The target is an antibiotic biosynthesis monooxygenase from Burkholderiaceae: MKDRFAAVVHLKIKPEKLDRIKALLSDVGDAMSAEKEFVHAWVHHSKDDPTSLVIYEAWSCDIDYFMENLFSKPYRKTYEAEIASALREERNIEVLDYVQSYPGRRES

The starting binder is an antibody Fv: VH: EVQLVESGAEVKKPGSSVKVSCKASGYTFNDYAIHWVRQAPGQGLEWMGGIVPLLNYPYYAQKFQGRVTITADESTSTAYMELSSLRSEDTAVYYCAREATFFTPPLDVWGQGTTVTVSS VL: QSALTQPASVSGSLGQSVTISCTGTSSEVGNLKYVSWYQQHPGKAPNLMIYEDERASGVSNRFSGSKSGNTASLTISGLQAEDEADYYCSSRLSFSRSVFGGGTKLTVL

Co-folded model of the target and the binder:
Amino acid sequence: MKDRFAAVVHLKIKPEKLDRIKALLSDVGDAMSAEKEFVHAWVHHSKDDPTSLVIYEAWSCDIDYFMENLFSKPYRKTYEAEIASALREERNIEVLDYVQSYPGRRES
Amino acid sequence: EVQLVESGAEVKKPGSSVKVSCKASGYTFNDYAIHWVRQAPGQGLEWMGGIVPLLNYPYYAQKFQGRVTITADESTSTAYMELSSLRSEDTAVYYCAREATFFTPPLDVWGQGTTVTVSS
Amino acid sequence: QSALTQPASVSGSLGQSVTISCTGTSSEVGNLKYVSWYQQHPGKAPNLMIYEDERASGVSNRFSGSKSGNTASLTISGLQAEDEADYYCSSRLSFSRSVFGGGTKLTVL
Repeated sequence: MKDRFAAVVHLKIKPEKLDRIKALLSDVGDAMSAEKEFVHAWVHHSKDDPTSLVIYEAWSCDIDYFMENLFSKPYRKTYEAEIASALREERNIEVLDYVQSYPGRRES
Repeated sequence: EVQLVESGAEVKKPGSSVKVSCKASGYTFNDYAIHWVRQAPGQGLEWMGGIVPLLNYPYYAQKFQGRVTITADESTSTAYMELSSLRSEDTAVYYCAREATFFTPPLDVWGQGTTVTVSS
Repeated sequence: QSALTQPASVSGSLGQSVTISCTGTSSEVGNLKYVSWYQQHPGKAPNLMIYEDERASGVSNRFSGSKSGNTASLTISGLQAEDEADYYCSSRLSFSRSVFGGGTKLTVL
């Protein structure tokens, strides 16, 4: 059985909505970080376009567990209600299967 | 206007497969789940499964697990349901329907239905 | 059999009210969650009428829904001839599981 998954989210946000969406993402991220299955998330923007966000998130549960137990959590409702109208393009999400990891070298 | 338009009627032989399409218009396709519901002649509605297109995440009623495949194509705003190993009892009208909101369940828009007849 | 039980048929006279019940039939169902009601005329696709206690857009205020424990009810007041149809309840048991009741044929006398 798979015991983890990750997702990459691409958001191309209308400039006038950027601050609002970042605030909503912060609220969701704070709530998500309290879930025991949450590993981490990185939020970046494109180097050349601060309104194009890329979010990598990792979970210590499989996607079936996530969909049944975490996807519909109330803390996501405001973000989900507002995100479609805030985007220049439909959002893109790619669900990822684990292959392997290369942890960075630490001090010896 | 939100609309779902399904492909035309099909006549199939036992043991074959059928793939019904459901073309969506008037809304942001990826943000709403599409469900499939069938109705055999003179019978009630039977839920088969659905898909969240945004995540490419299908889910199936236990009865159909292994025989049904639900997919979505964002580029054409079209959902598909494929039922394999057809039997005469799979003769039914097959509906697609959309969830009314991003994460909650009433099916507010329905396709017109696709009649699939399985006969020798 | 079905996890949701509806009467096979109900009838009422023009201008009167009828109530159609939908009851969870197993302990696995528990209290009904996220109940929807659909109307289906012969040869037509189903139409959403009620979600929980809220009417779908364009649905007459003659239709109302309520729920108590594991039983949901659809009430149609001021019956009209066009109300003659089949009615289905549905419940969302989990994200990946939904179920329909067996359906109720409403006859308007």

Binder residues carry the prefix H: for the heavy chain or L: for the light chain, and residues without a prefix belong to the target. Numbering is sequential along each chain. None of these binders has been made or assayed, so all structures and outcomes are predictions.

The site has a hydrophobic patch, formed by Ile63, Met67, Phe71, Ile93 and Val95, with charged residues around it. In CDR-H2, H:Leu55 lies on this patch, H:Leu54 meets Arg91 and Ile93, and H:Tyr57 covers Ile63 and Met67 while hydrogen bonding to Asp64. In CDR-L3, L:Phe95 rests on Met67, Glu68 and Phe71, and its backbone joins L:Ser94 and L:Ser96 in hydrogen bonding to Glu68. CDR-H3 sets H:Phe102 against Glu80, and H:Phe103 against Phe71 and Glu80. In CDR-H1, H:Thr28 touches Glu90 and H:Asp31 forms a salt bridge with Arg91.

Each mutant is compared with the parent sequence, meaning the best design so far. Its substitutions are carried forward only if it ranks better.

What happens on changing H:Leu55 to His, H:Phe102 to Ile and L:Ser96 to Val?

Result: The mutant ranks far worse and cannot be placed reliably on the target. Histidine brings polar atoms to the hydrophobic patch, isoleucine removes the ring beside Glu80, and valine has no hydroxyl for Glu68. Any of these could contribute.

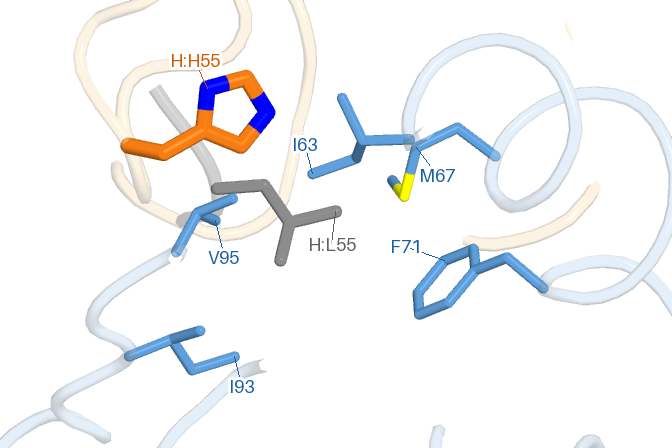
H:Leu55 to His near Met67, Phe71, Ile93 and Val95, with the old side chain gray, the new one orange and target residues blue. Each close-up shows one of several predicted models, with close polar atoms joined by dashes; the discussion ignores those that don't recur across predictions.

How does the design respond to H:Thr28 to Gly, H:Leu55 to Tyr and L:Ser96 to Asn?

Result: The modelled interface deteriorates sharply. Tyrosine keeps the leucine's partners and adds Phe66, but glycine only grazes Glu90. Asparagine scarcely reaches Glu68, and L:Ser94 and L:Phe95 also lose their hydrogen bonds to it, which suggests that CDR-L3 is the source of the trouble.

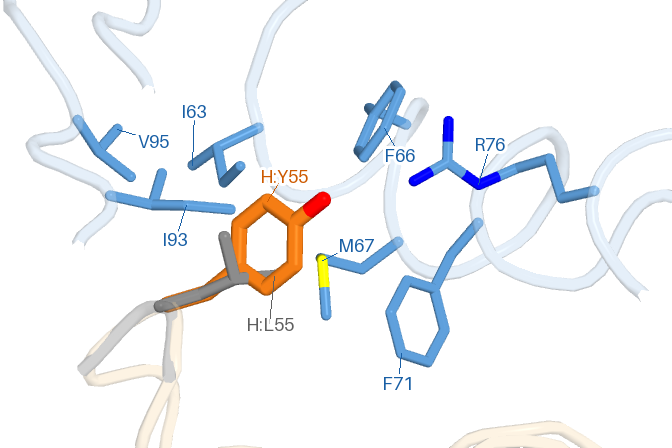
H:Leu55 to Tyr among Phe66, Met67, Phe71, Ile93 and Val95.

What about H:Tyr57 to Met, H:Phe103 to Val and L:Ser96 to His?

Result: This combination ranks much worse, with no dependable binding geometry. Methionine cannot reproduce the tyrosine's hydrogen bond to Asp64, valine offers Phe71 less surface, and histidine may be too bulky beside Glu68.

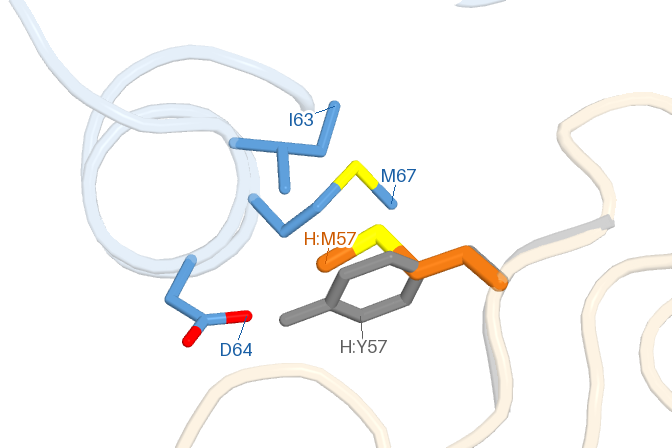
H:Tyr57 to Met, laid onto the parent's pose beside Ili63, Asp64 and Met67.

How do H:Tyr57 to Phe, H:Phe103 to Ile and L:Ser96 to Val fare?

Result: They rank far worse, and the binder's position is uncertain. Although the sizes change only modestly, the hydroxyls that served Asp64 and Glu68 are both gone, plausibly leaving those carboxylates short of partners.

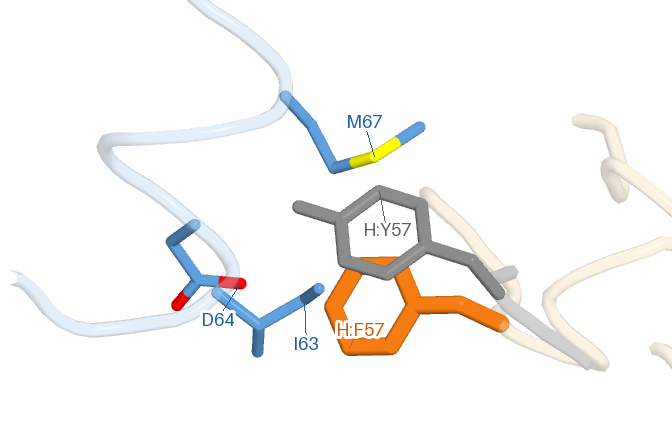
H:Tyr57 to Phe, overlaid on the parent's pose with Ile63, Asp64 and Met67.

What follows from H:Thr28 to Ser and H:Ala33 to Pro in CDR-H1, with H:Thr101 to Ser in CDR-H3?

Result: The ranking is about the same, so the parent sequence stays. H:Ser28 keeps only a faint contact with Glu90, and the other two positions have no lasting contact before or after. L:Ser94 and L:Phe95 lose their hydrogen bonds to Glu68, so that network appears to tolerate some loosening.

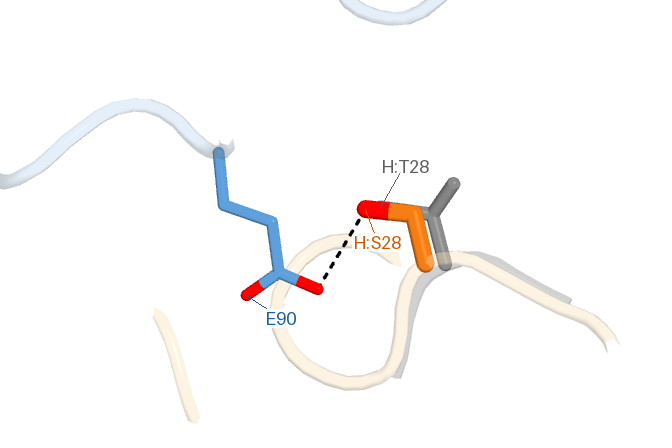
H:Thr28 to Ser next to Glu90.

What is the effect of H:Asp31 to Glu, H:Leu55 to Ile and L:Ser96 to Tyr?

Result: The modelled interface deteriorates greatly. The longer glutamate retains the Arg91 salt bridge and reaches Ala84, but approaches the like charge of Glu80. Isoleucine loses Phe71. Tyrosine trades the serine's hydrogen bonds to Glu68 for packing and a bond to the Asp64 backbone, and L:Ser94 loses its bond as well.

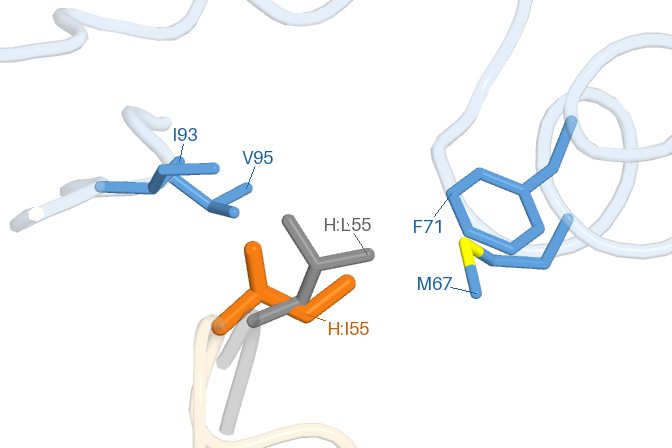
H:Leu55 to Ile beside Met67, Phe71, Ile93 and Val95.

What if H:Leu55 to Tyr comes with L:Gly30 to Glu and L:Asn31 to Asp in CDR-L1?

Result: The mutant ranks better and becomes the parent sequence. Tyrosine gains Phe66 in place of Val95 and H:Val52 settles against Met67, although L:Phe95 loses its backbone bond to Glu68. Neither light-chain position makes steady contact before or after. The larger ring probably suits the patch, but the new acids could also help indirectly.

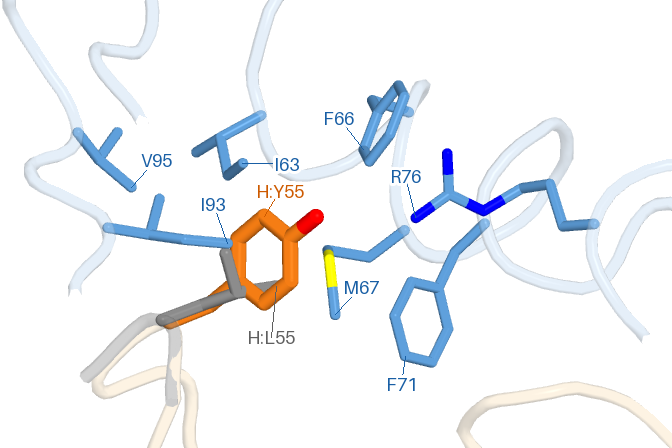
H:Leu55 to Tyr with Phe66, Met67, Phe71 and Ile93.

What comes of H:Glu99 to Gln and H:Phe103 to His in CDR-H3, plus L:Ser98 to Glu in CDR-L3?

Result: The modelled interface improves, and all three are carried forward. Where the parent's H:Phe103 touches only Phe71, histidine lies against Ser72, Arg76, Lys77 and Glu80 and hydrogen bonds to the Lys73 backbone. A polar ring seems at home on this polar stretch. The other two positions stay off the target, though their share cannot be separated.

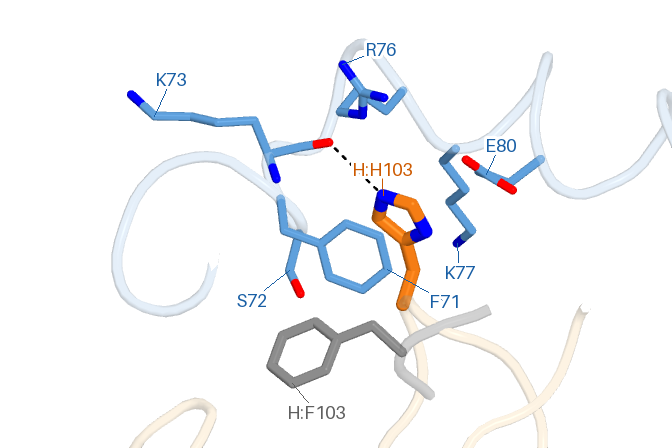
H:Phe103 to His near Phe71, Ser72, Lys73, Arg76, Lys77 and Glu80.

How does a mutant with H:Ala33 to Pro, H:His103 to Phe and, in CDR-L1, L:Lys33 to Glu compare?

Result: It ranks worse. Phenylalanine keeps the histidine's packing and adds Phe71, but cannot bond to the Lys73 backbone. New hydrogen bonds from H:Asn30 to Glu90 and H:Tyr55 to Arg76 do not rescue it. Neither position 33 engages the target, so any cost there is presumably indirect.

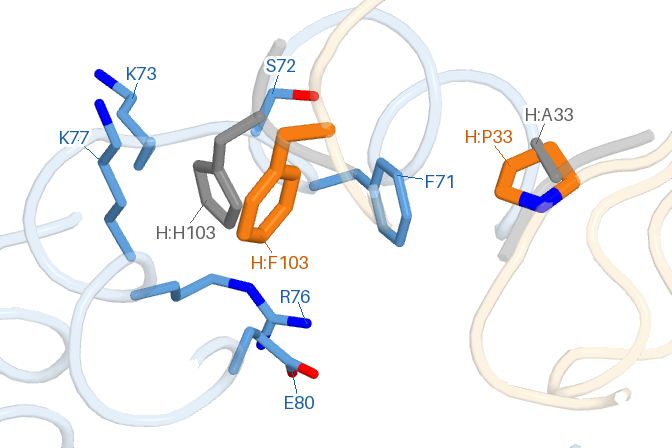
H:His103 to Phe and H:Ala33 to Pro, shown with Phe71, Lys73, Arg76 and Glu80.

What do H:Asp31 to Leu, L:Ser94 to Asp and L:Ser96 to Thr do together?

Result: The design ranks far worse, and no trustworthy complex emerges. Leucine cannot form the salt bridge to Arg91, and aspartate puts a negative charge where serine bonded to Glu68. Threonine keeps a hydroxyl, though its added methyl may crowd the loop.

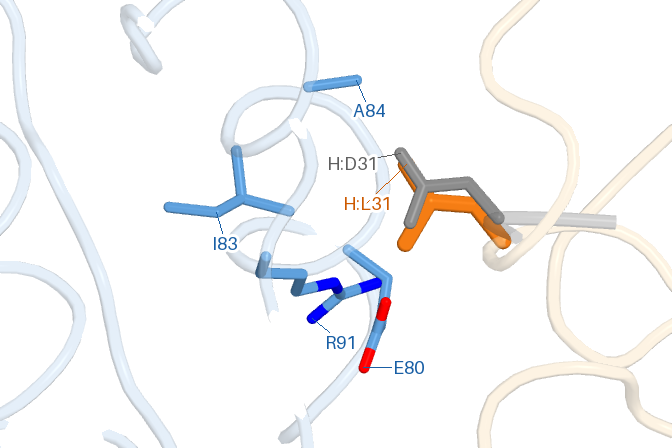
H:Asp31 to Leu, placed on the parent's pose near Glu80, Ile83, Ala84 and Arg91.

Where do H:Thr28 to Ser, H:His103 to Phe and the CDR-L3 substitution L:Arg97 to Asn lead?

Result: The modelled interface deteriorates. H:Ser28 exchanges packing for a hydrogen bond to Glu90, while H:Phe103 gains Phe71 but loses Lys77 and the Lys73 bond. Those losses may matter, as may an indirect effect of replacing L:Arg97, where neither side chain holds the target.

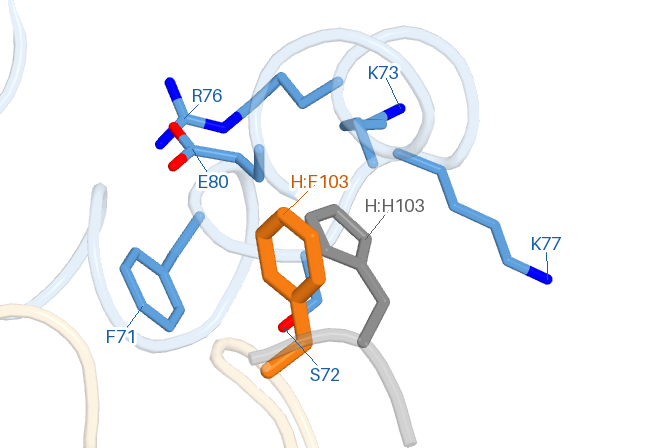
H:His103 to Phe alongside Phe71, Ser72, Lys73, Arg76, Lys77 and Glu80.

What happens with H:Asp31 to Gln, H:Phe102 to Met and L:Phe95 to Ser?

Result: This mutant ranks worse. Glutamine swaps the Arg91 salt bridge for a hydrogen bond to the Glu80 backbone, and the small serine gives up Met67 and Phe71. Methionine preserves the contacts with Phe71 and Glu80, but neighbouring H:His103 loses Lys73, Arg76 and Lys77. Reduced hydrophobic cover and the missing charge pair are likely costs.

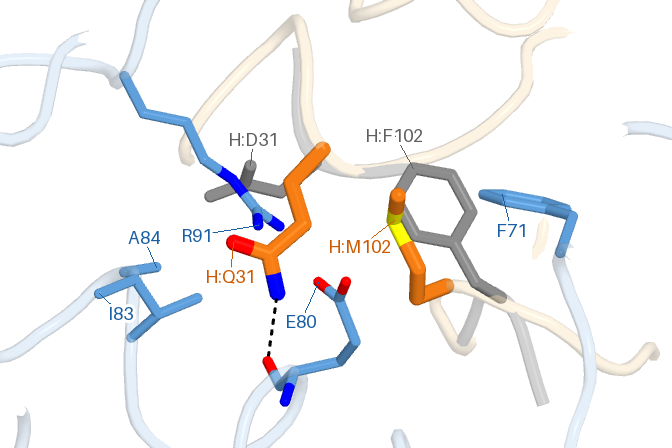
H:Phe102 to Met and H:Asp31 to Gln with Phe71, Glu80, Ala84 and Arg91.

And H:Phe29 to Lys in CDR-H1, H:Val52 to Ser in CDR-H2 and L:Ser96 to His?

Result: The ranking is much worse, and the binding geometry is unresolved. Serine removes hydrophobic surface that met Met67 and Phe71, and histidine replaces a hydroxyl bonded to Glu68. H:Phe29 only brushes Glu90, but may support the shape of its own loop.

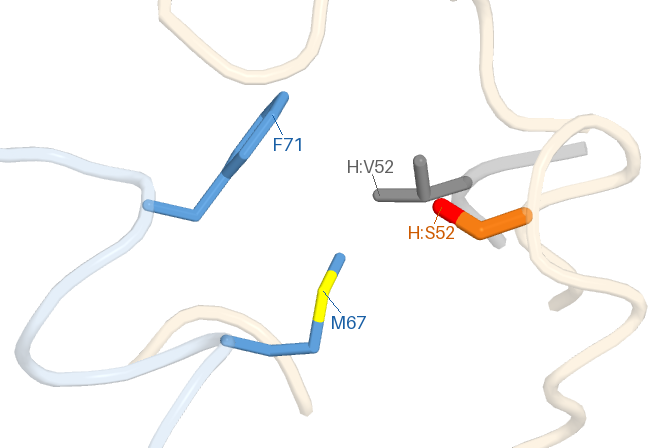
H:Val52 to Ser beside Met67 and Phe71.

How does the interface take H:Tyr32 to His in CDR-H1, with H:His103 to Phe and H:Pro106 to Glu in CDR-H3?

Result: The modelled interface improves, making this the new parent sequence. H:Phe103 retains Ser72, Arg76, Lys77 and Glu80 without the Lys73 bond, which is evidently dispensable here. The other two positions have no persistent contact in either form, so the contacts do not explain the gain. Phenylalanine also returned in two mutants that ranked worse, suggesting that the accompanying substitutions make the difference.

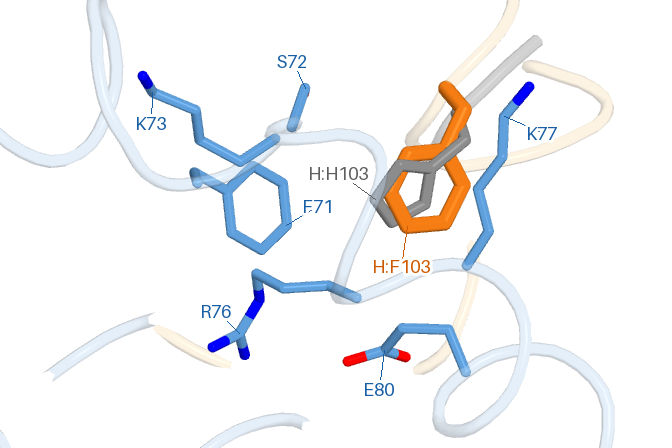
H:His103 to Phe near Ser72, Lys73, Arg76, Lys77 and Glu80.

What about H:Thr101 to Ser, with L:Asp31 to Asn and L:Tyr34 to Asp in CDR-L1?

Result: The ranking is essentially unchanged, and the parent sequence is kept. None of these positions holds the target before or after, and one acid is removed as another is added, consistent with a neutral outcome.

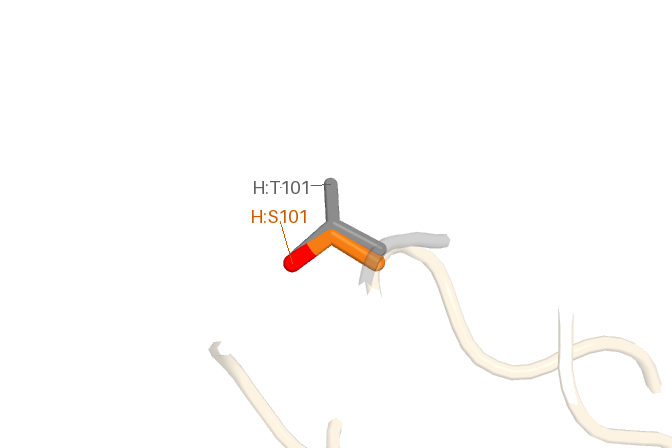
H:Thr101 to Ser, with no target residue near enough to draw.

What follows from H:Leu54 to Gln, H:Tyr57 to Phe and H:Phe103 to Asp?

Result: The mutant ranks far worse and has no reliable placement. Glutamine puts a polar group by Ile93, phenylalanine lacks the hydroxyl for Asp64, and aspartate replaces a broad ring with a small acid that Glu80 may repel.

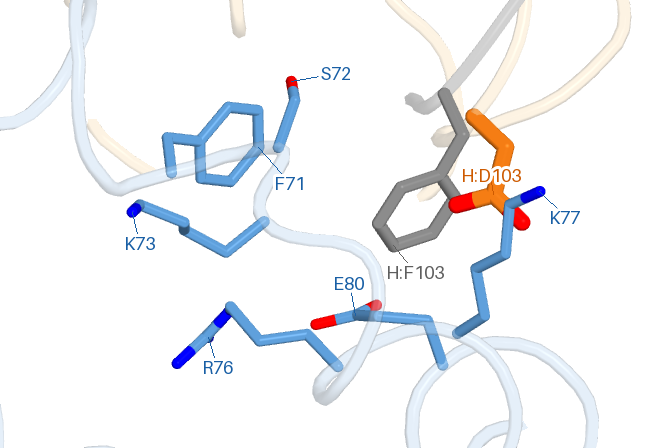
H:Phe103 to Asp, laid onto the parent's pose with Ser72, Arg76, Lys77 and Glu80.

How do H:Thr28 to Lys, H:Tyr57 to Arg and L:Ser94 to Asn compare with the parent sequence?

Result: They rank much worse. Arginine forms a salt bridge with Asp64 and keeps Ile63, but leaves Met67. Asparagine touches Glu68 without the serine's hydrogen bond, and lysine merely rests against Glu90, as threonine did. A new charge pair apparently does not make up for the losses.

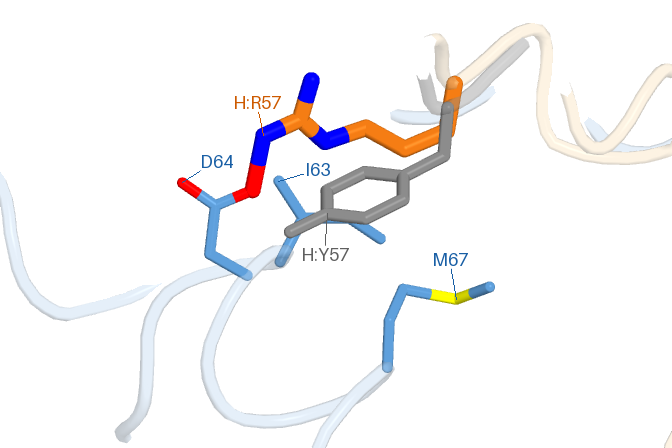
H:Tyr57 to Arg beside Ile63, Asp64 and Met67.

What is the effect of H:Tyr57 to Val, L:Phe95 to Lys and L:Ser96 to Trp?

Result: The modelled interface deteriorates. Valine reaches only Met67, losing Ile63 and Asp64. Lysine leaves Met67 and Phe71 and bonds to Ser72, which loses its bond to the H:Phe102 backbone. Tryptophan takes over the vacated hydrophobic contacts and bonds to the Met67 backbone, perhaps limiting the damage, but gives up the serine's bond to Glu68.

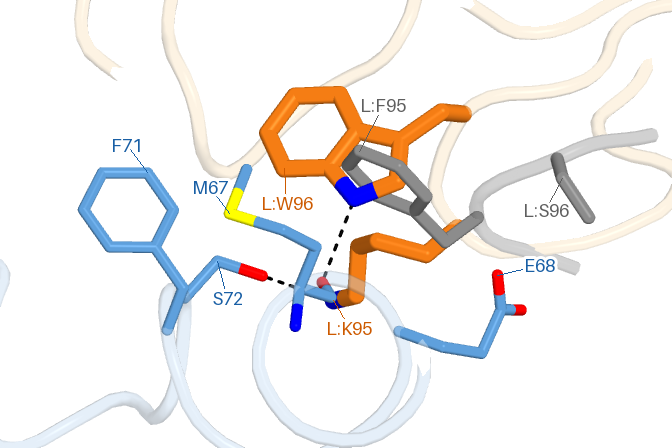
L:Phe95 to Lys and L:Ser96 to Trp with Met67, Glu68, Phe71 and Ser72.

The best design overall has this sequence: VH: EVQLVESGAEVKKPGSSVKVSCKASGYTFNDHAIHWVRQAPGQGLEWMGGIVPLYNYPYYAQKFQGRVTITADESTSTAYMELSSLRSEDTAVYYCARQATFFTPELDVWGQGTTVTVSS VL: QSALTQPASVSGSLGQSVTISCTGTSSEVEDLKYVSWYQQHPGKAPNLMIYEDERASGVSNRFSGSKSGNTASLTISGLQAEDEADYYCSSRLSFSREVFGGGTKLTVL

It ranks far better than the start, and its interface is predicted with confidence. It carries H:Tyr32 to His, H:Leu55 to Tyr, H:Glu99 to Gln, H:Pro106 to Glu, L:Gly30 to Glu, L:Asn31 to Asp and L:Ser98 to Glu. Of these, only H:Tyr55 steadily touches the target.

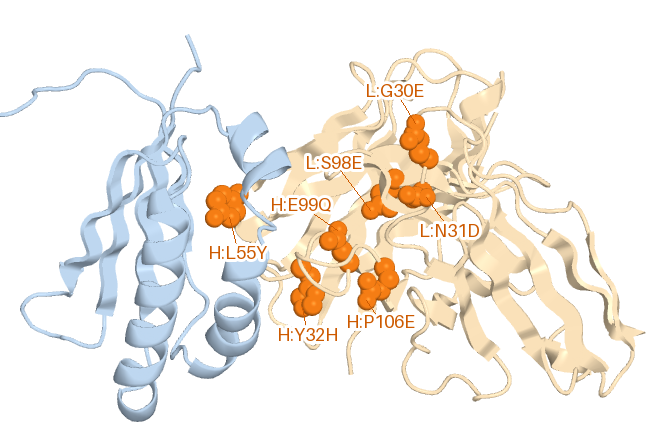
The final complex, with the target pale blue, the binder pale orange and side chains that differ from the start as orange spheres.

What does this target want from a binder?

The predictions favor hydrophobic and aromatic cover around Met67, Phe71 and Ile93, supplied by H:Val52, H:Leu54, H:Tyr55, H:Tyr57, H:Phe102 and L:Phe95. At the rim they favor well-fitted polar partners: the H:Tyr57 hydroxyl for Asp64, the short acid H:Asp31 for Arg91, and the small hydroxyls of L:Ser94 and L:Ser96 for Glu68. A ring at H:103, histidine or phenylalanine depending on context, suits the stretch from Ser72 to Glu80.

The predictions argue against replacing H:Asp31, H:Tyr57 or the run from L:Ser94 to L:Ser96, since every mutant that does so ranks worse. Each improvement adds acid outside the direct contacts, but so does one mutant that ranks worse, and acids at L:94 or H:103 appear only in mutants that rank far worse. Because substitutions always come in groups, these preferences are inferred from patterns across the mutants.